Substitutions in a minibinder against a bacterial globin domain

The target is a bacterial globin domain-containing protein.

Target sequence: MNAADRVMQSYGRCCASTGFFDDFYRHFLASSPQIRAKFATTDMTAQKHLLRAGIMNLVMYARGMSDSKLRALGASHSRAALDIRPELYDLWLDALLMAVAEHDRDCDAETRDAWRDVMGRGIAVIKSYY

Starting binder sequence: MSLYEILKEFIEDSVENVKDPEETLEFLKKFVKTVREIMEVFNFTPRERRELDELLREVVKKMSKKFPGERGEFERYFFSEEKRRRRR

Folding the sequences together gives this model.
Amino acid sequence: MNAADRVMQSYGRCCASTGFFDDFYRHFLASSPQIRAKFATTDMTAQKHLLRAGIMNLVMYARGMSDSKLRALGASHSRAALDIRPELYDLWLDALLMAVAEHDRDCDAETRDAWRDVMGRGIAVIKSYY
Amino acid sequence: MSLYEILKEFIEDSVENVKDPEETLEFLKKFVKTVREIMEVFNFTPRERRELDELLREVVKKMSKKFPGERGEFERYFFSEEKRRRRR
Repeated sequence: MNAADRVMQSYGRCCASTGFFDDFYRHFLASSPQIRAKFATTDMTAQKHLLRAGIMNLVMYARGMSDSKLRALGASHSRAALDIRPELYDLWLDALLMAVAEHDRDCDAETRDAWRDVMGRGIAVIKSYY
Repeated sequence: MSLYEILKEFIEDSVENVKDPEETLEFLKKFVKTVREIMEVFNFTPRERRELDELLREVVKKMSKKFPGERGEFERYFFSEEKRRRRR
């Protein structure tokens, strides 16, 4: 089973688990005052939907699908738009892996390594637009 | 937006963004495989599954029409996968 397949299976288990997206944002907001400031006036229900779509787009990219959705995310997160600094993606990924560990009963070292690999491929594209 | 709506939008957008005939067969293989694996991993209602299957058939037809030189290979691949899935 390759890394992208492991992540798809793990993500399926996470989505079936109550509170996965809530726990991601709890960890993410706790990680940095700059992140809390970025989300201070944000509709968090809408953000959970965007997170769900974003993770799926990253998984699809790792499976060989088009990078067109990632280019759009890169533009919206760039300096000229939302100004999401590249170092914040490390905090994003750390928060994601904490939520995966809490919500995927089968999470192990191979699963965590697969998540970092798969997410990192698409995050590099997103970062390139900064 | 639900996972169903995300996948539906992805399917619709993929046909409009494919511009290279040579990549079309390999893209279709990866696309159909990926969509079907998502349908196996995530919980969709029977109605949602039927609608996604219909949309996949529409994508195969549309790409066959857009790239008619590749139609035979698209259809042979798609129907082979459909037969295997139906027997399961």

All structures and binding effects described here, however plausible, are computed predictions rather than measurements.

The first trial, I6Q/F10Y/F42Q, gives a far better predicted binder than the starting design and becomes the baseline. The binder shifts on the target. In its first helix, Gln6 hydrogen-bonds to target Tyr11, and Tyr10 lies against target Met56 and Met60, where Phe10 met Met60 and Met65. Loop residue Phe42 covered target Tyr11, Gly12, Cys15 and Met56, whereas Gln42 hydrogen-bonds to the backbone of target Met8. Binder Leu3 now reaches Met8 and Tyr11. Removing the ring may make room for the first helix, although no substitution is isolated.

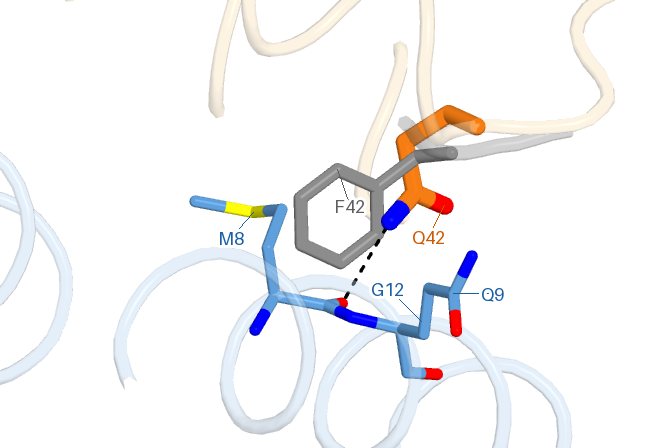
F42Q near target Met8, Gln9 and Gly12, with the old binder laid onto the new pose (old side chain gray, new orange, target residues blue). Throughout, dashed lines are the polar contacts of just the one model drawn; the discussion ignores those that don't recur across predictions.

Q6I/F31L/V41L yields a better predicted binder and is carried forward. The restored Ile6 gives up the hydrogen bond and contacts target Phe21, Arg52 and Met56, a largely nonpolar setting that should suit it. In the second helix, Leu31 keeps its predecessor's contact with target Met65, and Leu41 stays against target Asp5, Met8 and Gln9. Closer hydrophobic packing may account for the gain.

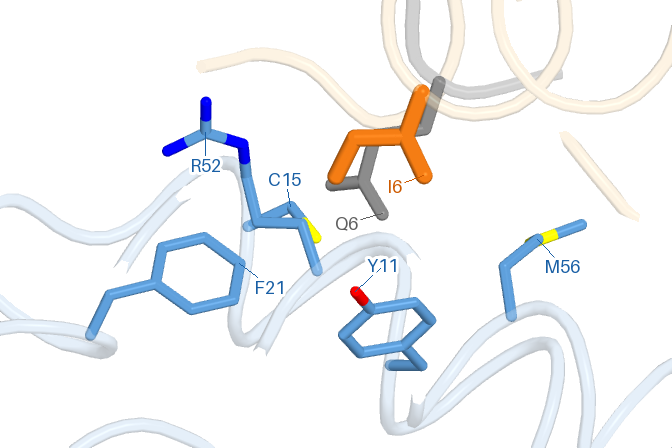
Q6I among target Tyr11, Cys15, Phe21, Arg52 and Met56.

With L3F/L7K/Q42N, the design is a far poorer predicted binder, and the baseline stands. No reliable placement emerges, so the new contacts are unknown. Binder Leu3 sat against target Met8, Tyr11, Gly12 and Cys15, where a ring may not fit. Lys7 puts a charge near target Met56, and Asn42 shortens the side chain that reached the Met8 backbone.

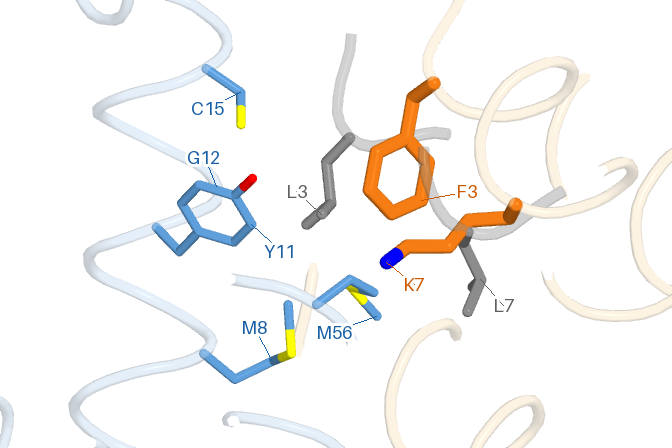
L3F and L7K near target Met8, Tyr11, Gly12, Cys15 and Met56, with the variant laid onto the baseline's pose.

S2K/Q42V leaves predicted binding about the same and is not kept. Binder residue 2 only grazes target Cys15 before and after. Val42 cannot make the side-chain hydrogen bond to target Met8, which suggests that this bond is dispensable, though a new salt bridge between binder Asp13 and target Lys69 could compensate.

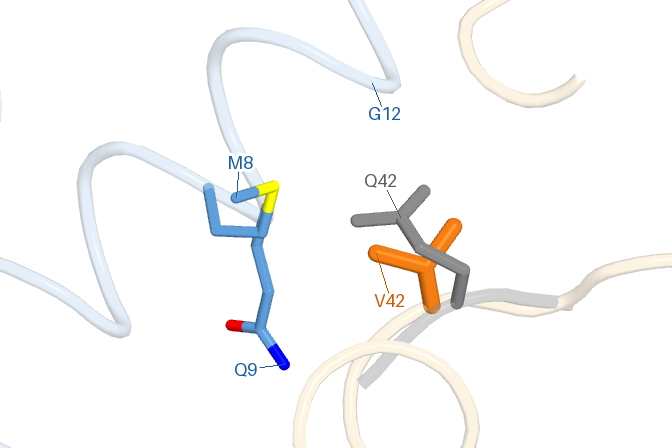
Q42V beside target Met8, Gln9 and Gly12.

E37D/G69E produces a comparable predicted binder, so the baseline stays. The shorter Asp37 loses the salt bridge that Glu37 made with target Arg63, while binder Asp13 gains one with target Lys69. Binder position 69, in the fourth helix, has no lasting contact either way.

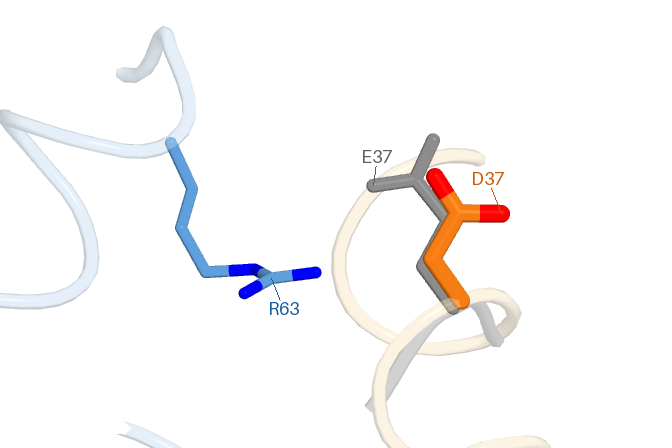
E37D beside target Arg63.

The I6L/I38K variant is a poorer predicted binder and is dropped. Leu6 exchanges target Phe21 and Met56 for Tyr11 and Cys15, which binder Leu3 loses. In the second helix, Ile38 lay against target Met8, Met60 and Arg63, whereas Lys38 instead brings a positive charge close to Arg63. Lost packing and repulsion are both plausible causes.

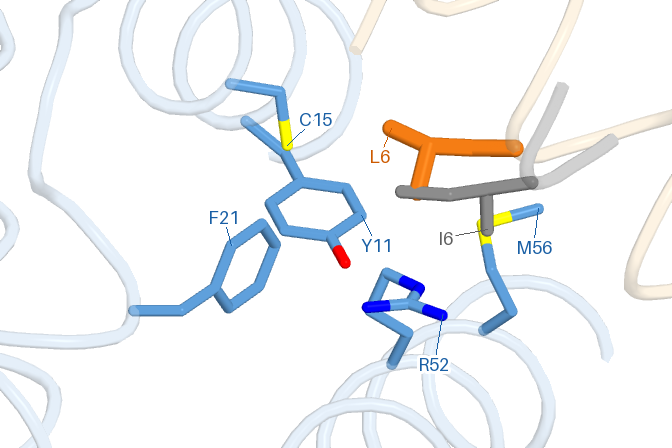
I6L among target Tyr11, Cys15, Phe21, Arg52 and Met56.

Y10E/K30R/Q42E also makes a poorer predicted binder than the baseline. The pose shifts, and Glu10 lies by target Met65 and Ser66, away from the Met56, Asn57 and Met60 surface that Tyr10 covered. Arg30 trades contact with target Met65 for a hydrogen bond to the Arg63 backbone, and Glu42 bonds to target Tyr11 and Arg52. These polar links apparently cannot replace the lost packing, including that of binder Leu3 against target Met8 and Tyr11.

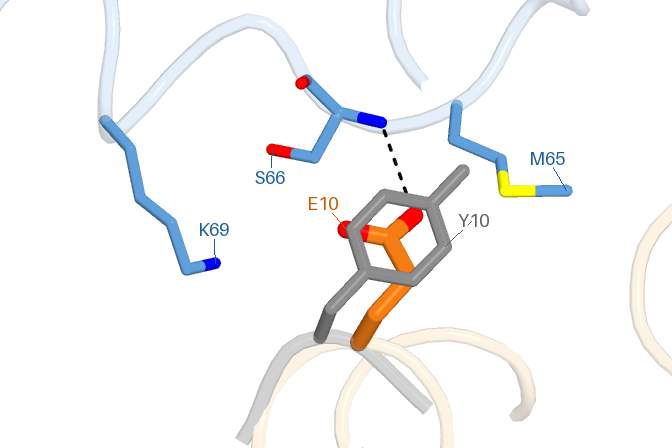
Y10E near target Met65, Ser66 and Lys69, with the old binder laid onto the new pose.

For M1L/L3M/L41A, the result is a poorer predicted binder, and the baseline is retained. Leu1 stays against target Arg52 and adds a backbone hydrogen bond with Cys15. Met3 keeps target Met8 and Tyr11 but loses Gly12 and Cys15. Ala41 makes a backbone hydrogen bond to target Gln9 but lacks leucine's packing against Asp5, Met8 and Gln9. Reduced side-chain coverage is a likely cost.

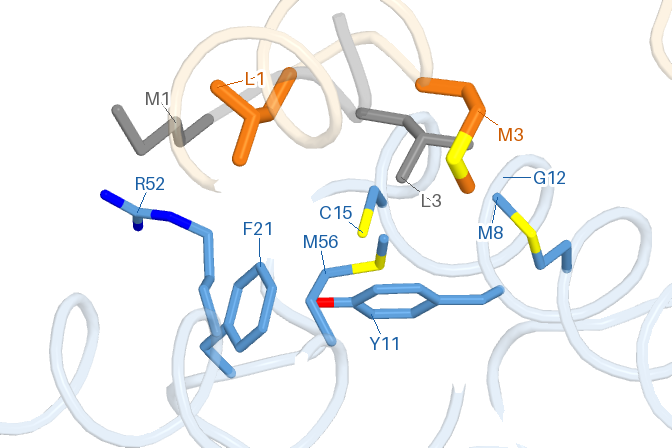
L3M and M1L near target Met8, Tyr11, Gly12, Cys15, Phe21, Arg52 and Met56.

T24S/E37D gives a better predicted binder and becomes the baseline. Binder residue 24, in the second helix, has no persistent target contact as threonine or serine. Asp37 again loses the salt bridge to target Arg63, and binder Asp13 pairs with target Lys69. The same exchange accompanied E37D/G69E without benefit, so the contacts do not explain the gain.

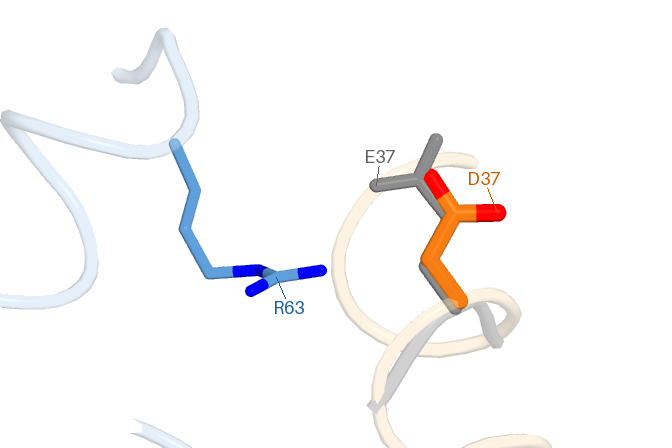
E37D next to target Arg63.

Predicted binding is essentially unchanged by T34N/E54D/G69E, which is not adopted. Thr34, in the second helix, rested against target Met60 and Arg63. Asn34 keeps Met60 and hydrogen-bonds to Arg63, including its backbone, while binder positions 54 and 69 stay off the interface. The new bonds may do little more than replace bonds to water.

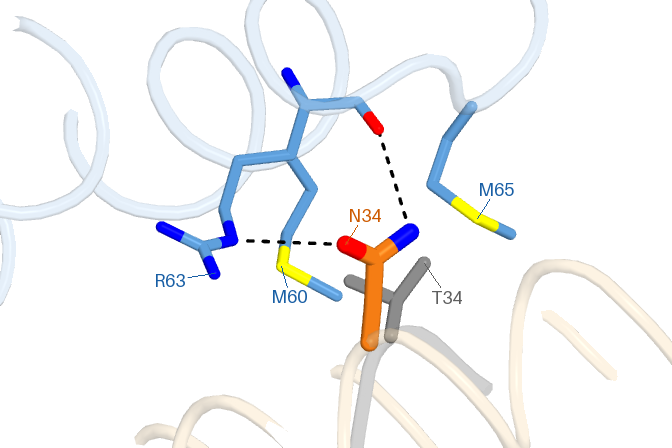
T34N near target Met60, Arg63 and Met65.

M1W/F27L/L41Q results in a poorer predicted binder and is set aside. Trp1 contacts target Arg52 as methionine did. In the second helix, Leu27 only brushes target Met65, against which Phe27 rested. Gln41 retains target Asp5 and makes a backbone hydrogen bond to Gln9, but loses Met8. Weaker packing against these two methionines may be responsible.

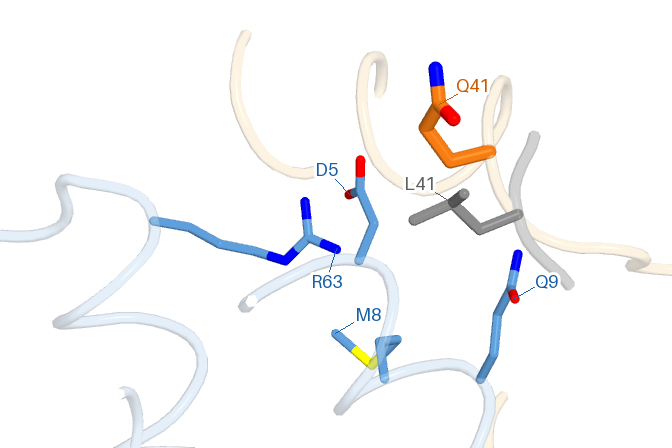
L41Q near target Asp5, Met8, Gln9 and Arg63.

Y10M/F27Q/Q42F is a far poorer predicted binder than the baseline, which stands. Met10 contacts target Met60 and Met65 but not Met56 or Asn57, and Gln27 leaves Met65 and just reaches Gly64. Phe42 reclaims target Tyr11, Gly12, Cys15 and Met56, while the pose shifts and binder Leu3 moves to Arg52 and Met56. This resembles the starting arrangement and suggests that Phe42 competes with Leu3 for one patch.

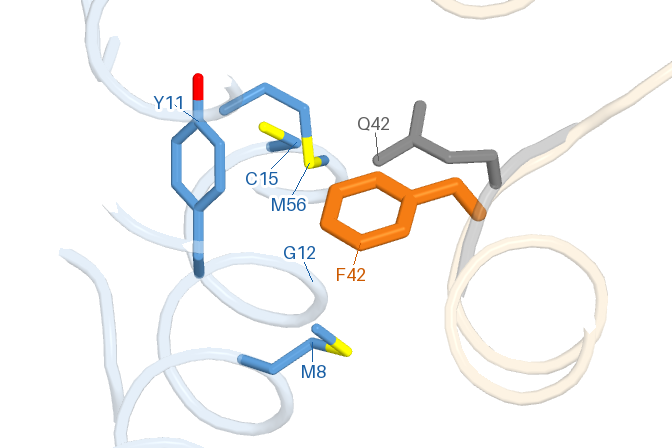
Q42F near target Met8, Tyr11, Gly12, Cys15 and Met56, with the old binder laid onto the new pose.

M1V/K62I makes no appreciable difference to predicted binding and is not kept. Val1 preserves the contact with target Arg52, so methionine's length seems unnecessary there. Binder position 62, in the third helix, remains away from the target.

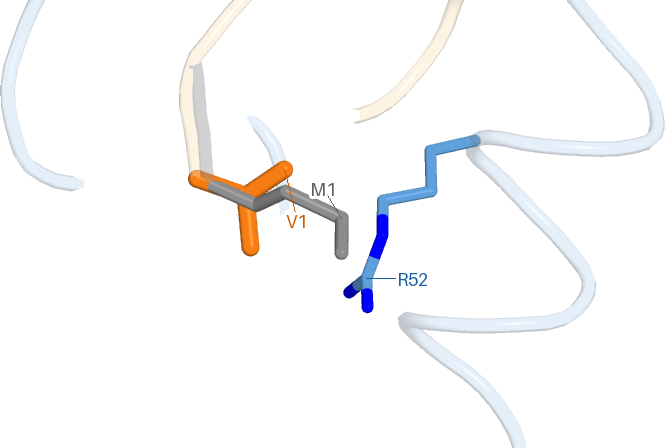
M1V beside target Arg52.

The trial of M1Q/F27L/K30W returns a far poorer predicted binder, leaving the baseline in place. Gln1 adds a hydrogen bond to target Arg52, and Trp30 adds target Arg63 to the Gly64 and Met65 contacts of Lys30. However, Leu27 only skims target Met65 and Lys69, binder Ile6 loses target Met56, and the Asp13 salt bridge disappears. Losing the Phe27 ring or accommodating the bulky tryptophan may disturb the fit.

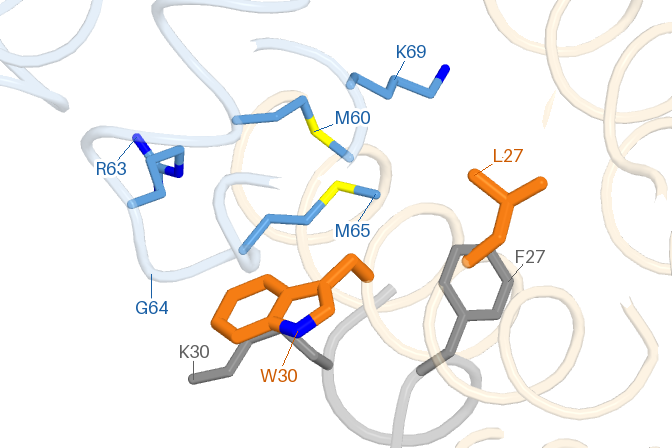
K30W and F27L near target Met60, Arg63, Gly64, Met65 and Lys69.

With Q42V/G69E, the design is an equivalent predicted binder, and the baseline stays. Val42 again forfeits the hydrogen bond to target Met8, binder Leu41 gains a backbone bond to target Gln9, and binder Glu69 remains off the interface. Position 42 therefore seems not to need a polar side chain.

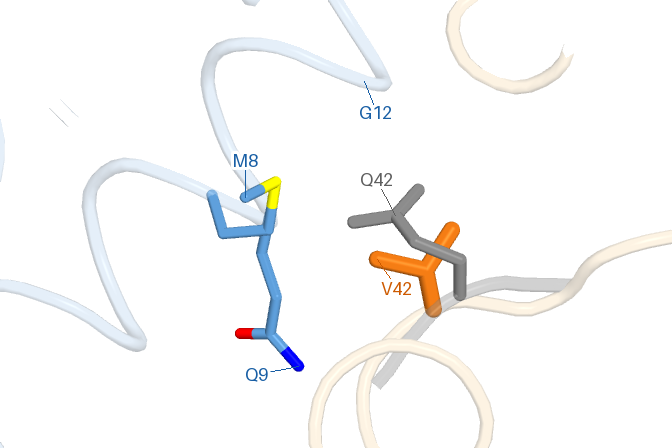
Q42V next to target Met8, Gln9 and Gly12.

I6Q/E9L/D13N gives a similar predicted binder and is not carried forward. Gln6 trades target Phe21 and Met56 for a hydrogen bond to Tyr11. Further along the first helix, Leu9 loses a marginal contact with target His49, and neutral Asn13 gives up the salt bridge to target Lys69. Neither that bridge nor isoleucine at position 6 appears essential.

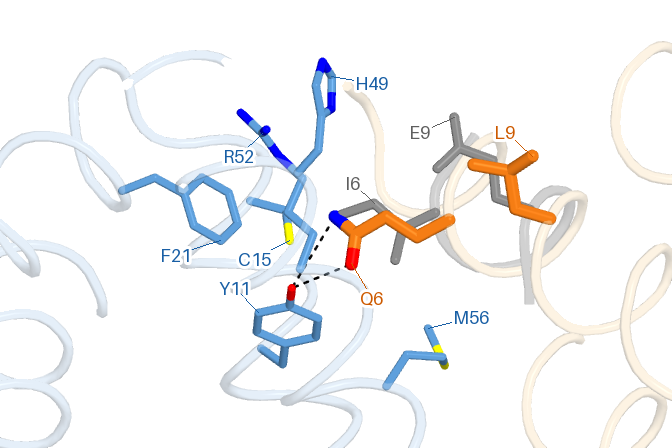
I6Q and E9L near target Tyr11, Cys15, Phe21, His49, Arg52 and Met56.

E9D/F27I yields a far poorer predicted binder and is discarded. Asp9 loses the faint contact with target His49, Ile27 no longer reaches target Met65, and binder Ile6 loses target Phe21. Because Leu9 was tolerated, the missing aromatic ring is the likelier cause, although aspartate could also destabilize the helix.

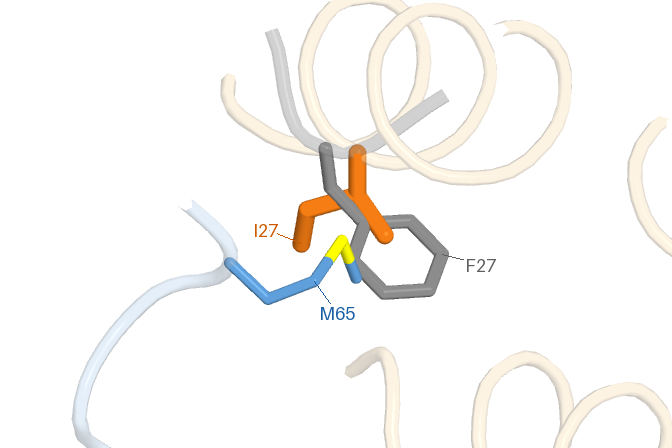
F27I beside target Met65.

The best design is the baseline set by T24S/E37D. It differs from the start by F10Y/T24S/F31L/E37D/V41L/F42Q and is a far better predicted binder, with a confidently modelled interface.

Final binder sequence: MSLYEILKEYIEDSVENVKDPEESLEFLKKLVKTVRDIMELQNFTPRERRELDELLREVVKKMSKKFPGERGEFERYFFSEEKRRRRR

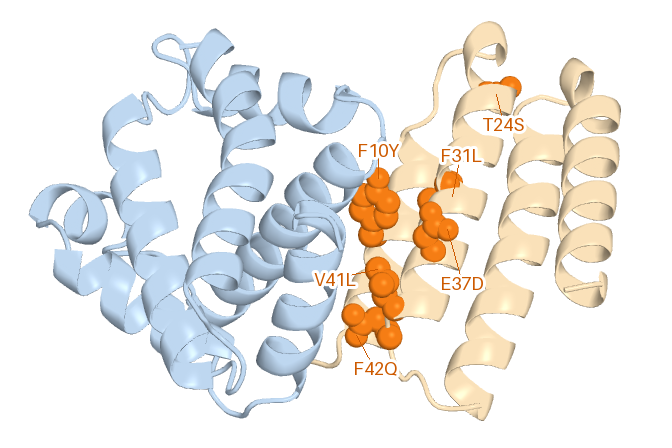
The final complex, with the target pale blue, the binder pale orange and side chains that differ from the start as orange spheres.

The predictions favor a largely hydrophobic, two-helix face spread over the target's methionines, though the role of each position is inferred from combined substitutions. On the binder's first helix, they favor leucine at 3 against target Met8, Tyr11 and Cys15, isoleucine or glutamine at 6 beside target Arg52, and tyrosine at 10 over target Met56, Asn57 and Met60. On the second, they favor Phe27, supported by Lys30 and Leu31, against target Met65, and aliphatic Ile38 and Leu41 around target Met8. Every variant that replaces Phe27 is a poorer predicted binder.

Threonine or asparagine serves at binder position 34, methionine or valine at 1, and glutamine or valine at 42. Individual salt bridges and hydrogen bonds appear expendable. The predictions argue against a ring at 42, positive charge at 38, an acid at 10, a small or polar residue at 41, and trading hydrophobic packing for additional polar contacts.